A minibinder against a DUF4743 domain-containing protein

The target was a DUF4743 domain-containing protein from Pseudomonadota.

Target sequence: MEAVPPGLEDTLPLFIAGQPHGRLIPAVAAAIAGLERLFVPAGAGHALRDAGLAPPERSRLLQEAATGLRELGLVPGWRDELCELRDETGELARFERGAFRTLGLCNRAVHVNGWREDGRLWVARRSATKASSPGMLDNLAAGAISAGESPRLAATRELWEEAGVPAGLAQRMLFPGRSIRSLRRIEHGVHDEIIVCIDLLLPADFQPRCRDGEVQAFYCMGIDEVQAALAHEEFSHEAALATADWLRRRPQAPAP

Starting binder: MEKKTVYLERGVVSDPLGKYFFVNVRFPDDSSLSLSSSASTEEEAEEEIVELLEIQGFDVKVIR

Modelled complex:
Amino acid sequence: MEAVPPGLEDTLPLFIAGQPHGRLIPAVAAAIAGLERLFVPAGAGHALRDAGLAPPERSRLLQEAATGLRELGLVPGWRDELCELRDETGELARFERGAFRTLGLCNRAVHVNGWREDGRLWVARRSATKASSPGMLDNLAAGAISAGESPRLAATRELWEEAGVPAGLAQRMLFPGRSIRSLRRIEHGVHDEIIVCIDLLLPADFQPRCRDGEVQAFYCMGIDEVQAALAHEEFSHEAALATADWLRRRPQAPAP
Amino acid sequence: MEKKTVYLERGVVSDPLGKYFFVNVRFPDDSSLSLSSSASTEEEAEEEIVELLEIQGFDVKVIR
Repeated sequence: MEAVPPGLEDTLPLFIAGQPHGRLIPAVAAAIAGLERLFVPAGAGHALRDAGLAPPERSRLLQEAATGLRELGLVPGWRDELCELRDETGELARFERGAFRTLGLCNRAVHVNGWREDGRLWVARRSATKASSPGMLDNLAAGAISAGESPRLAATRELWEEAGVPAGLAQRMLFPGRSIRSLRRIEHGVHDEIIVCIDLLLPADFQPRCRDGEVQAFYCMGIDEVQAALAHEEFSHEAALATADWLRRRPQAPAP
Repeated sequence: MEKKTVYLERGVVSDPLGKYFFVNVRFPDDSSLSLSSSASTEEEAEEEIVELLEIQGFDVKVIR
């Protein structure tokens, strides 16, 4: 029997493809128990009825579950966007993004740190209406990777939508090979997310412009300002991690 | 000026992806979370997470 992470002691495992991919807060576990066509008891938790099913069939079951949970008020962030549940063999299923946190399933996101050659970093202020971390600081662009997108495609889309970065500039993004995973209890479920950190050098004349209403302001911060904002906990948690990753990897000072 | 202290210990988290070595972090407000990186060993993942927290301005105390 495996130990439960701190903050998740009251949650139950959700098995998909025979493995404990998800975690359910009590209200969601109770709802899952009522979806007998889709789930069965499994140890202390529940399992999707997906034995022998390929990803398309598993996807249909998970989308049906997401719809049922939405009708019960348990999916507050419905997006009409599919994301992929994956394991080491690849895609296991794709289904509604908003249900990932409800089911405690691991999602993937890109976080883009846009900077200038003078060492300053672009930082966005999240809209006051965002469901999570409203009004906090964020990376230049960030968002979930939609089903069928590569990380590069997702980052290109988010850069355009959130920051007005045209595709020609977005092509310059670099993937330093770093990812960070964050797992924590949230009000309506369990957040489990792999953050793919991406770097983008921007020309001095670039001016970001939010195109989708998700960002209320942009700041071009010097390193001291970034460090102060981190120390005062002004960044959302995931953005703080991605920002710290960029600071760790950036050159400290130019050599002659 | 005075750094906030966070406490870190190695954790055990069921992980179907198989590649993540989690550490458990407790913040001054008693909130907690589990963090991992794509490092190849537990020691490397812990060191990376400690560094990320220190860059954020925390004083990190590793338990044990």

All structures and binding changes described here were computed by a model, not measured.

The first trial combined F22Y and L35Y. The binder's F22, on strand 2, packed against target R181, and its L35, on strand 3, lay against target S182 and L241. The prediction for this pair was a setback. The new tyrosines hydrogen-bonded to target R181 and H237 respectively, but binder S32 and S38 lost their hydrogen bonds to the target backbone. Accommodating the tyrosines may have unsettled strand 3.

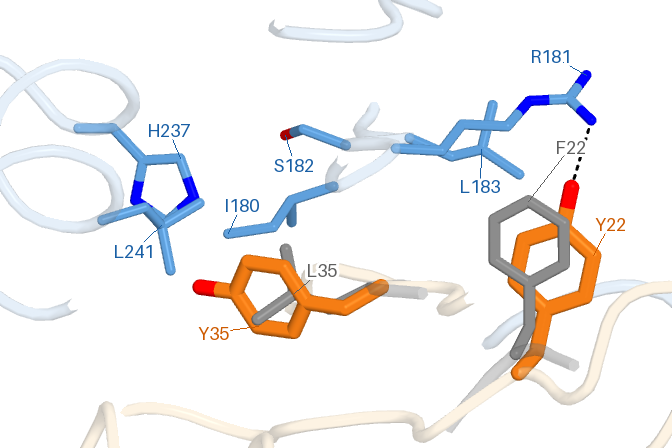
L35Y and F22Y near target R181, H237 and L241, with old side chains gray, new ones orange and target residues blue. In every panel, a dashed line is a polar contact in that particular model; the text counts only contacts that most of the models share.

Next came L35K, at the same leucine, with S38Q, in a loop whose backbone bonded to target S179. These mutations were predicted to hurt binding. Q38 made a hydrogen bond to S179 in place of the backbone pairing, and K35 still touched target L241 but not S182. A charged amine probably suited this leucine-lined spot poorly, though either change could have been responsible.

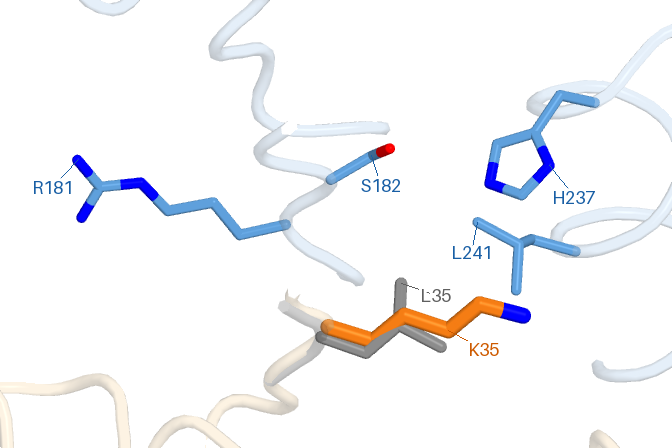
L35K beside target S182, H237 and L241.

V12I, S34M and E48K were tried together. Binder V12 only grazed target A3, S34 paired its backbone with target L183, and E48, on the helix, formed salt bridges with target R178 and R248. With these in place, predicted binding fell. M34 kept its pairing and reached target P5, but neither I12 nor K48 held a steady contact. Putting a positive charge where an acid had engaged arginines was the likeliest cost.

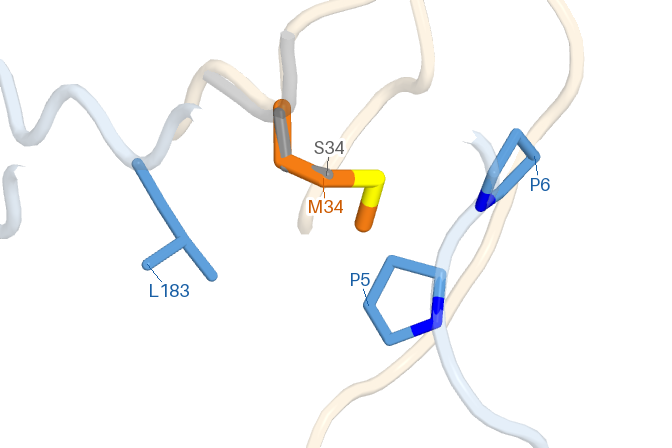
S34M beside target P5, P6 and L183.

E51L and I55Q both altered the binder's helix, where E51 rested on target R248 and I55 on target A244, L247 and R248. Compared with the parent, they produced looser modelled binding. Neither new residue held on to R248, and binder E48 lost its salt bridge to it as well. This suggested that the helix residues gripped that arginine jointly.

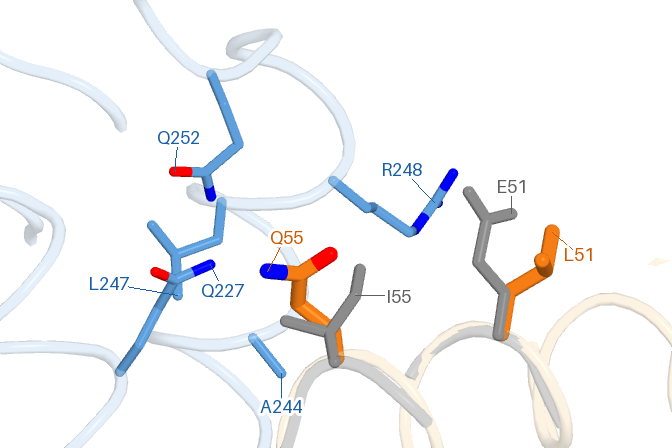
I55Q and E51L near target A244, L247 and R248.

S14H was paired with L52E. Binder S14 just brushed target P20 from a loop, whereas L52 sat on the helix against target I180, A244 and D245. Predicted binding by this variant trailed that of the parent by a wide margin. The model could not place it reliably, so there were no contacts to read. I suspect L52E, which would have pushed a carboxylate into a largely nonpolar patch beside an aspartate.

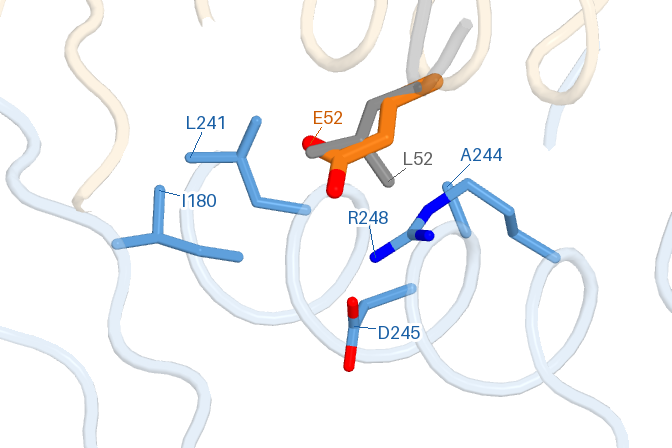
L52E with target I180, A244 and D245.

L35Y returned alongside N24F and L33M. Binder N24 touched target P6, L33 lay against target R184 and H237, and L35 against target S182 and L241. The computed result was a neutral change, so the parent stayed. F24 spread over target A3, P5 and P6, M33 kept the leucine's partners, and Y35 again bonded to H237. Tyrosine at 35 seemed tolerable in this company, but the added contact brought no net gain.

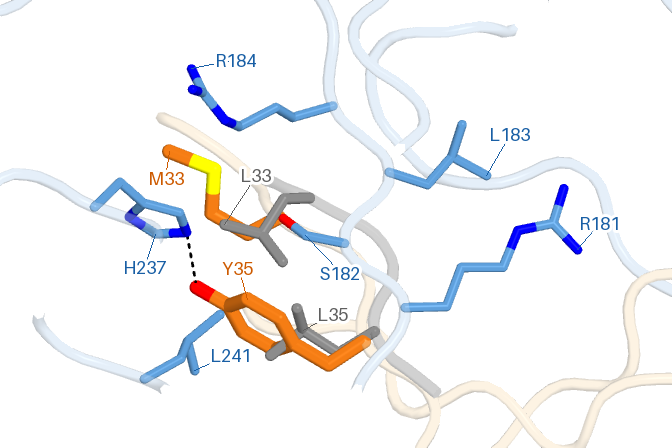
L35Y and L33M near target R184, H237 and L241.

The following trial took S14R, at the serine skimming target P20, and E51Q, at the glutamate lying on target R248. They were not predicted to change binding appreciably. R14 made a backbone hydrogen bond with target E2, and Q51 still lay on R248, although binder E48 lost its salt bridge there. A small gain and a small loss may have cancelled.

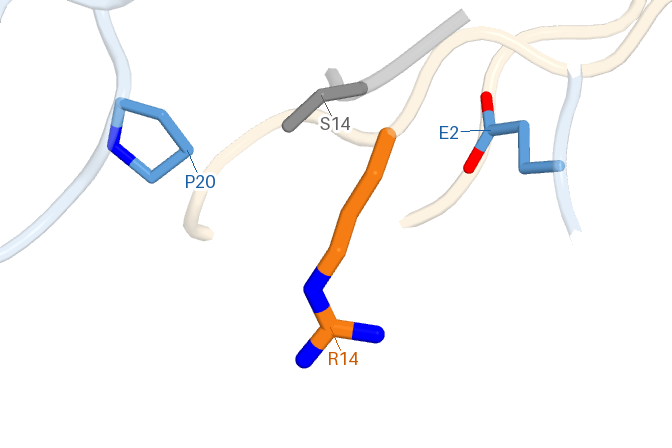
S14R near target E2 and P20.

L17F, L35Q and E48D came as a set. Binder L17 touched target D87 from a loop, L35 met target S182 and L241, and E48 bridged target R178 and R248. With the three in place, computed binding fell steeply. F17 gained target R86, C106 and I194, and D48 kept its salt bridges but no longer packed on the arginines. Q35 retained only L241. A polar amide at that nonpolar site may have been costly, but the contacts did not explain so large a drop.

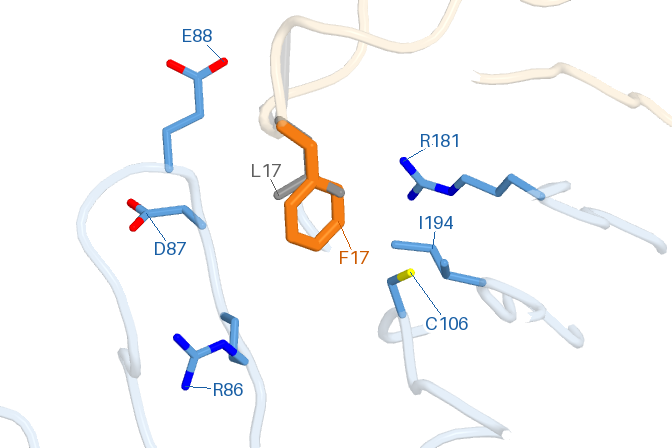
L17F among target R86, D87, C106 and I194.

S34T and S36G both fell on strand 3, where the binder's serines paired through their backbones with target L183 and R181. Relative to the parent, they produced tighter predicted binding, and this variant became the new parent. Both pairings persisted. Binder R10 now reached target V4 and P6, and Y20 bonded to target S179, while S32 and S38 lost hydrogen bonds. Threonine favors a strand conformation, and glycine may have made room for nearby side chains, but their contributions were not separated.

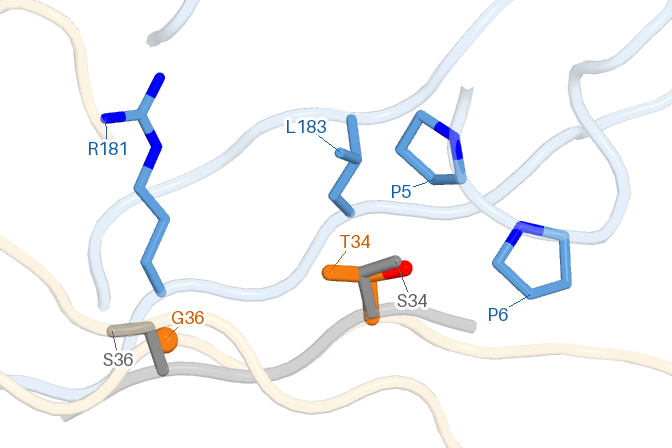
S34T and S36G beside target R181 and L183.

On that background came T34Q, L35W and L52K. Binder T34 was paired with target L183, L35 touched target S182 and L241, and L52 contacted target I180, A244 and D245. The variant's modelled binding fell far short of the parent's, and no dependable bound arrangement emerged. Tryptophan may have been too bulky at 35. Position 52 had also now taken both charges with the same result, consistent with a need for a hydrophobic residue, although other mutations accompanied each.

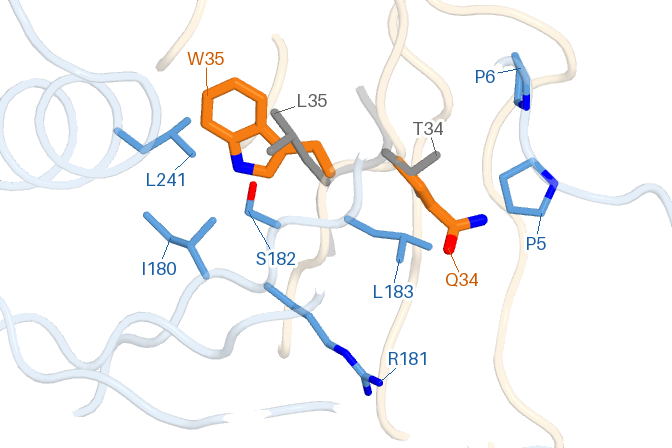
T34Q and L35W, laid onto the parent's pose, near target S182, L183 and L241.

L17T and Y20F changed a binder loop. In this parent, L17 scarcely reached target E88, while Y20 bonded to target S179 and packed on target R181 and I194. The prediction was an improvement, and both were carried forward. T17 remained peripheral, and F20 packed on S179, R181 and I194. Binder S38 regained its backbone bond to S179 and P16 settled on target Q19 and H21, though R10 lost its contacts. Removing the hydroxyl perhaps let the ring and the neighboring backbone seat better.

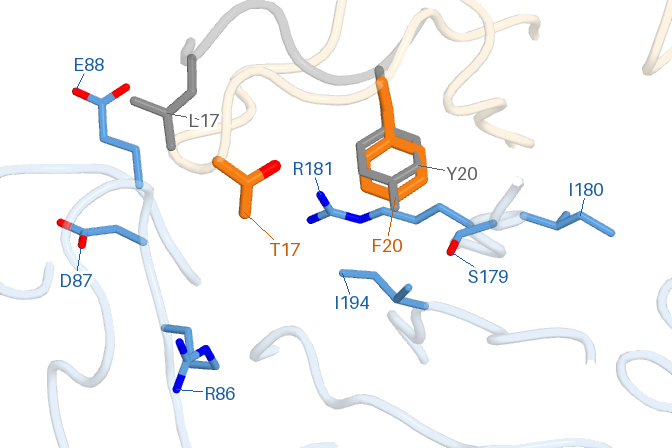
Y20F and L17T near target E88, S179, R181 and I194.

G11A, V12N and S32A were then introduced. Binder G11 had no lasting target contact, V12 grazed target A3, and S32 rested on target P6. These were predicted to help binding, and the variant took over as parent. A11 stayed clear of the target, N12 only brushed it, and A32 remained on P6. The clear addition was a backbone bond between binder P16 and target E88. The mutated residues' own contacts did not explain the gain, which may have come from a change in loop shape.

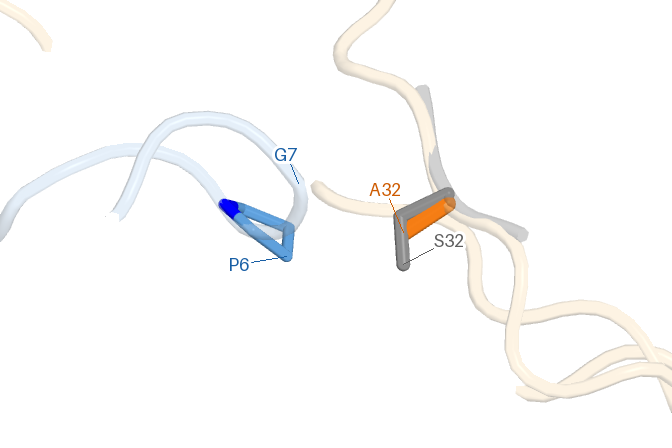
S32A beside target P6 and G7.

D15Y was combined with Q56F. Binder D15 formed a salt bridge with target R181, and Q56, on the helix, touched target A240. With these substitutions, expected binding dropped. Y15 packed on target R181 and L183, and F56 on target L230, A240, L241 and A244. However, the D15 salt bridge was gone, as were the links from binder K4, P16 and L52 to target E233, E88 and I180, respectively. The rings apparently gained surface at the expense of better-placed interactions.

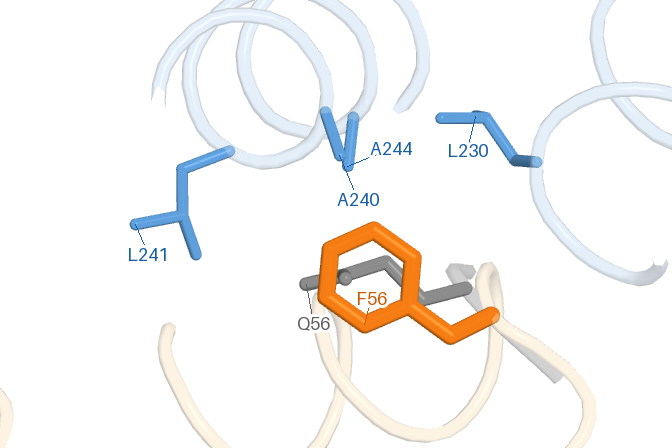
Q56F among target L230, A240, L241 and A244.

A32N, A39E and Q56E followed. Binder A32 lay on target P6, A39 was at the fringe of target R178, and Q56 touched target A240. Against the parent, they gave weaker computed binding. E39 made a salt bridge with R178, N32 extended to target G7, and E56 stayed on A240. Yet binder S14, P16 and S38 all lost backbone hydrogen bonds to the target. Those losses, or a charge against nonpolar A240, may have outweighed the new salt bridge.

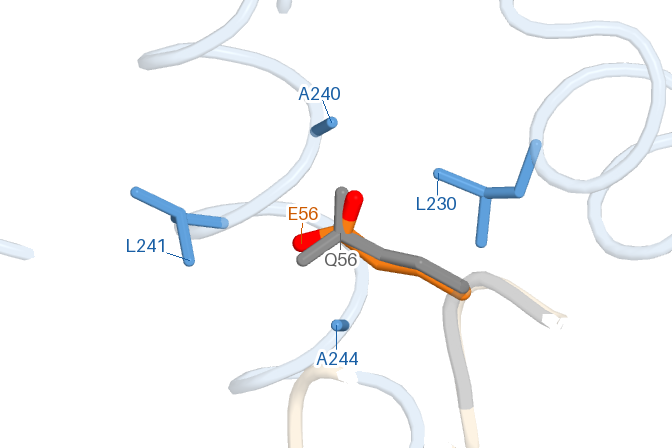
Q56E near target A240, L241 and A244.

L33E and E48D were tested together. Binder L33 packed against target R184 and H237, and E48 bridged target R178 and R248. Predicted binding by this variant resembled that of the parent, which was retained. E33 kept the packing and added a salt bridge to R184 and hydrogen bonds to target S182 and H237, perhaps just repaying the cost of stripping water from its charge. D48 held both arginines, hinting that it had not been the main trouble when tried with L17F and L35Q.

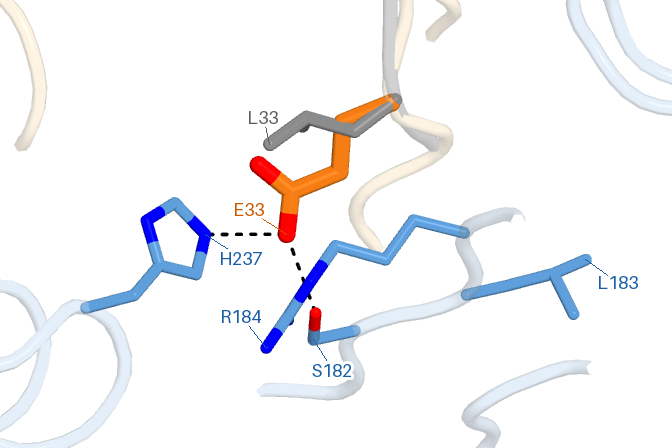
L33E beside target S182, R184 and H237.

F20Y and G36S restored two starting residues. Binder F20 packed on target S179, I180, R181 and I194, and G36 paired with the backbone of R181. In the model, this was a setback. S36 kept the pairing, but Y20 lost S179 and I180, and binder P16 lost its bond to target E88. The returning hydroxyls may have crowded this region, although the trial could not show which mattered.

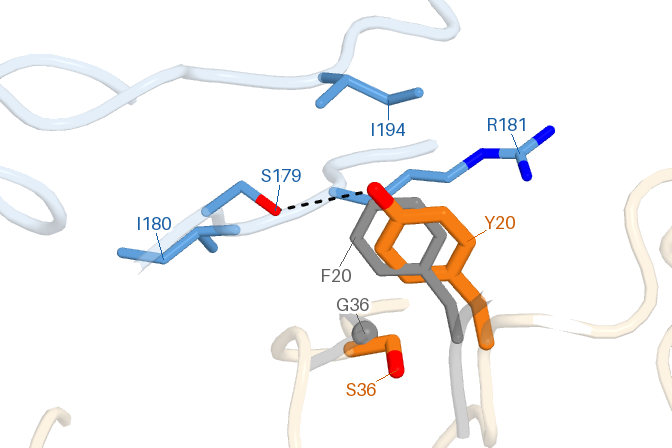
F20Y and G36S near target S179, I180, R181 and I194.

S14T was tried with E44D. Binder S14 now packed on target E2 and made a backbone hydrogen bond with it, while E44, on the helix, hardly met target R178. The pair left predicted binding essentially unchanged and was not kept. T14 traded E2 for target P20, and D44 had no steady partner. Both positions appeared to be forgiving edges of the interface.

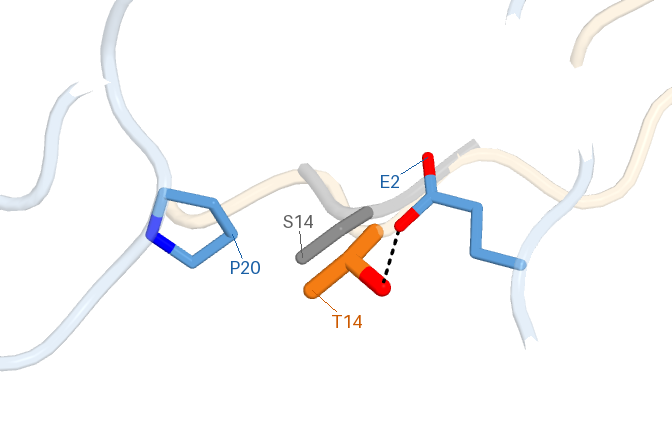
S14T near target E2 and P20.

The best design carried G11A, V12N, L17T, Y20F, S32A, S34T and S36G. Its predicted binding was far better than that of the start, and its interface was modelled with confidence.

Final binder: MEKKTVYLERANVSDPTGKFFFVNVRFPDDSALTLGSSASTEEEAEEEIVELLEIQGFDVKVIR

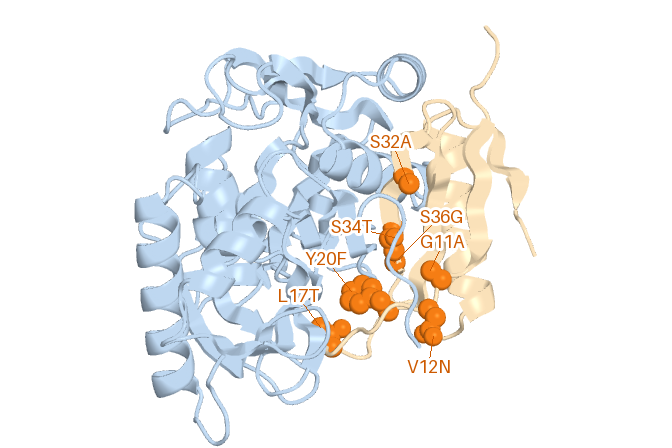
The whole final complex, with the target pale blue, the binder pale orange and the side chains that differ from the start as orange spheres.

Overall, the predictions favored a binder that paired its backbone with target S179, R181 and L183, using serine at binder position 38, glycine at 36 and threonine at 34. They favored phenylalanine at 20 against target S179 to R181 and I194, with F22 and an acidic D15 also on R181. Leucine suited position 35 against target L241, while 33 accepted leucine, methionine or glutamate. The binder's helix did best with hydrophobic L52 and I55 on the patch around target A244, and an acid at 48 facing target R178 and R248.

The changes to avoid, inferred from combined mutations, were a charge at 52, lysine at 48, lysine, glutamine or tryptophan at 35, glutamine at 55, and phenylalanine or glutamate at 56. Larger side chains often added contacts without improving predicted binding. The gains came with modest substitutions that preserved the strand pairing and seemed to let the loops settle against the target.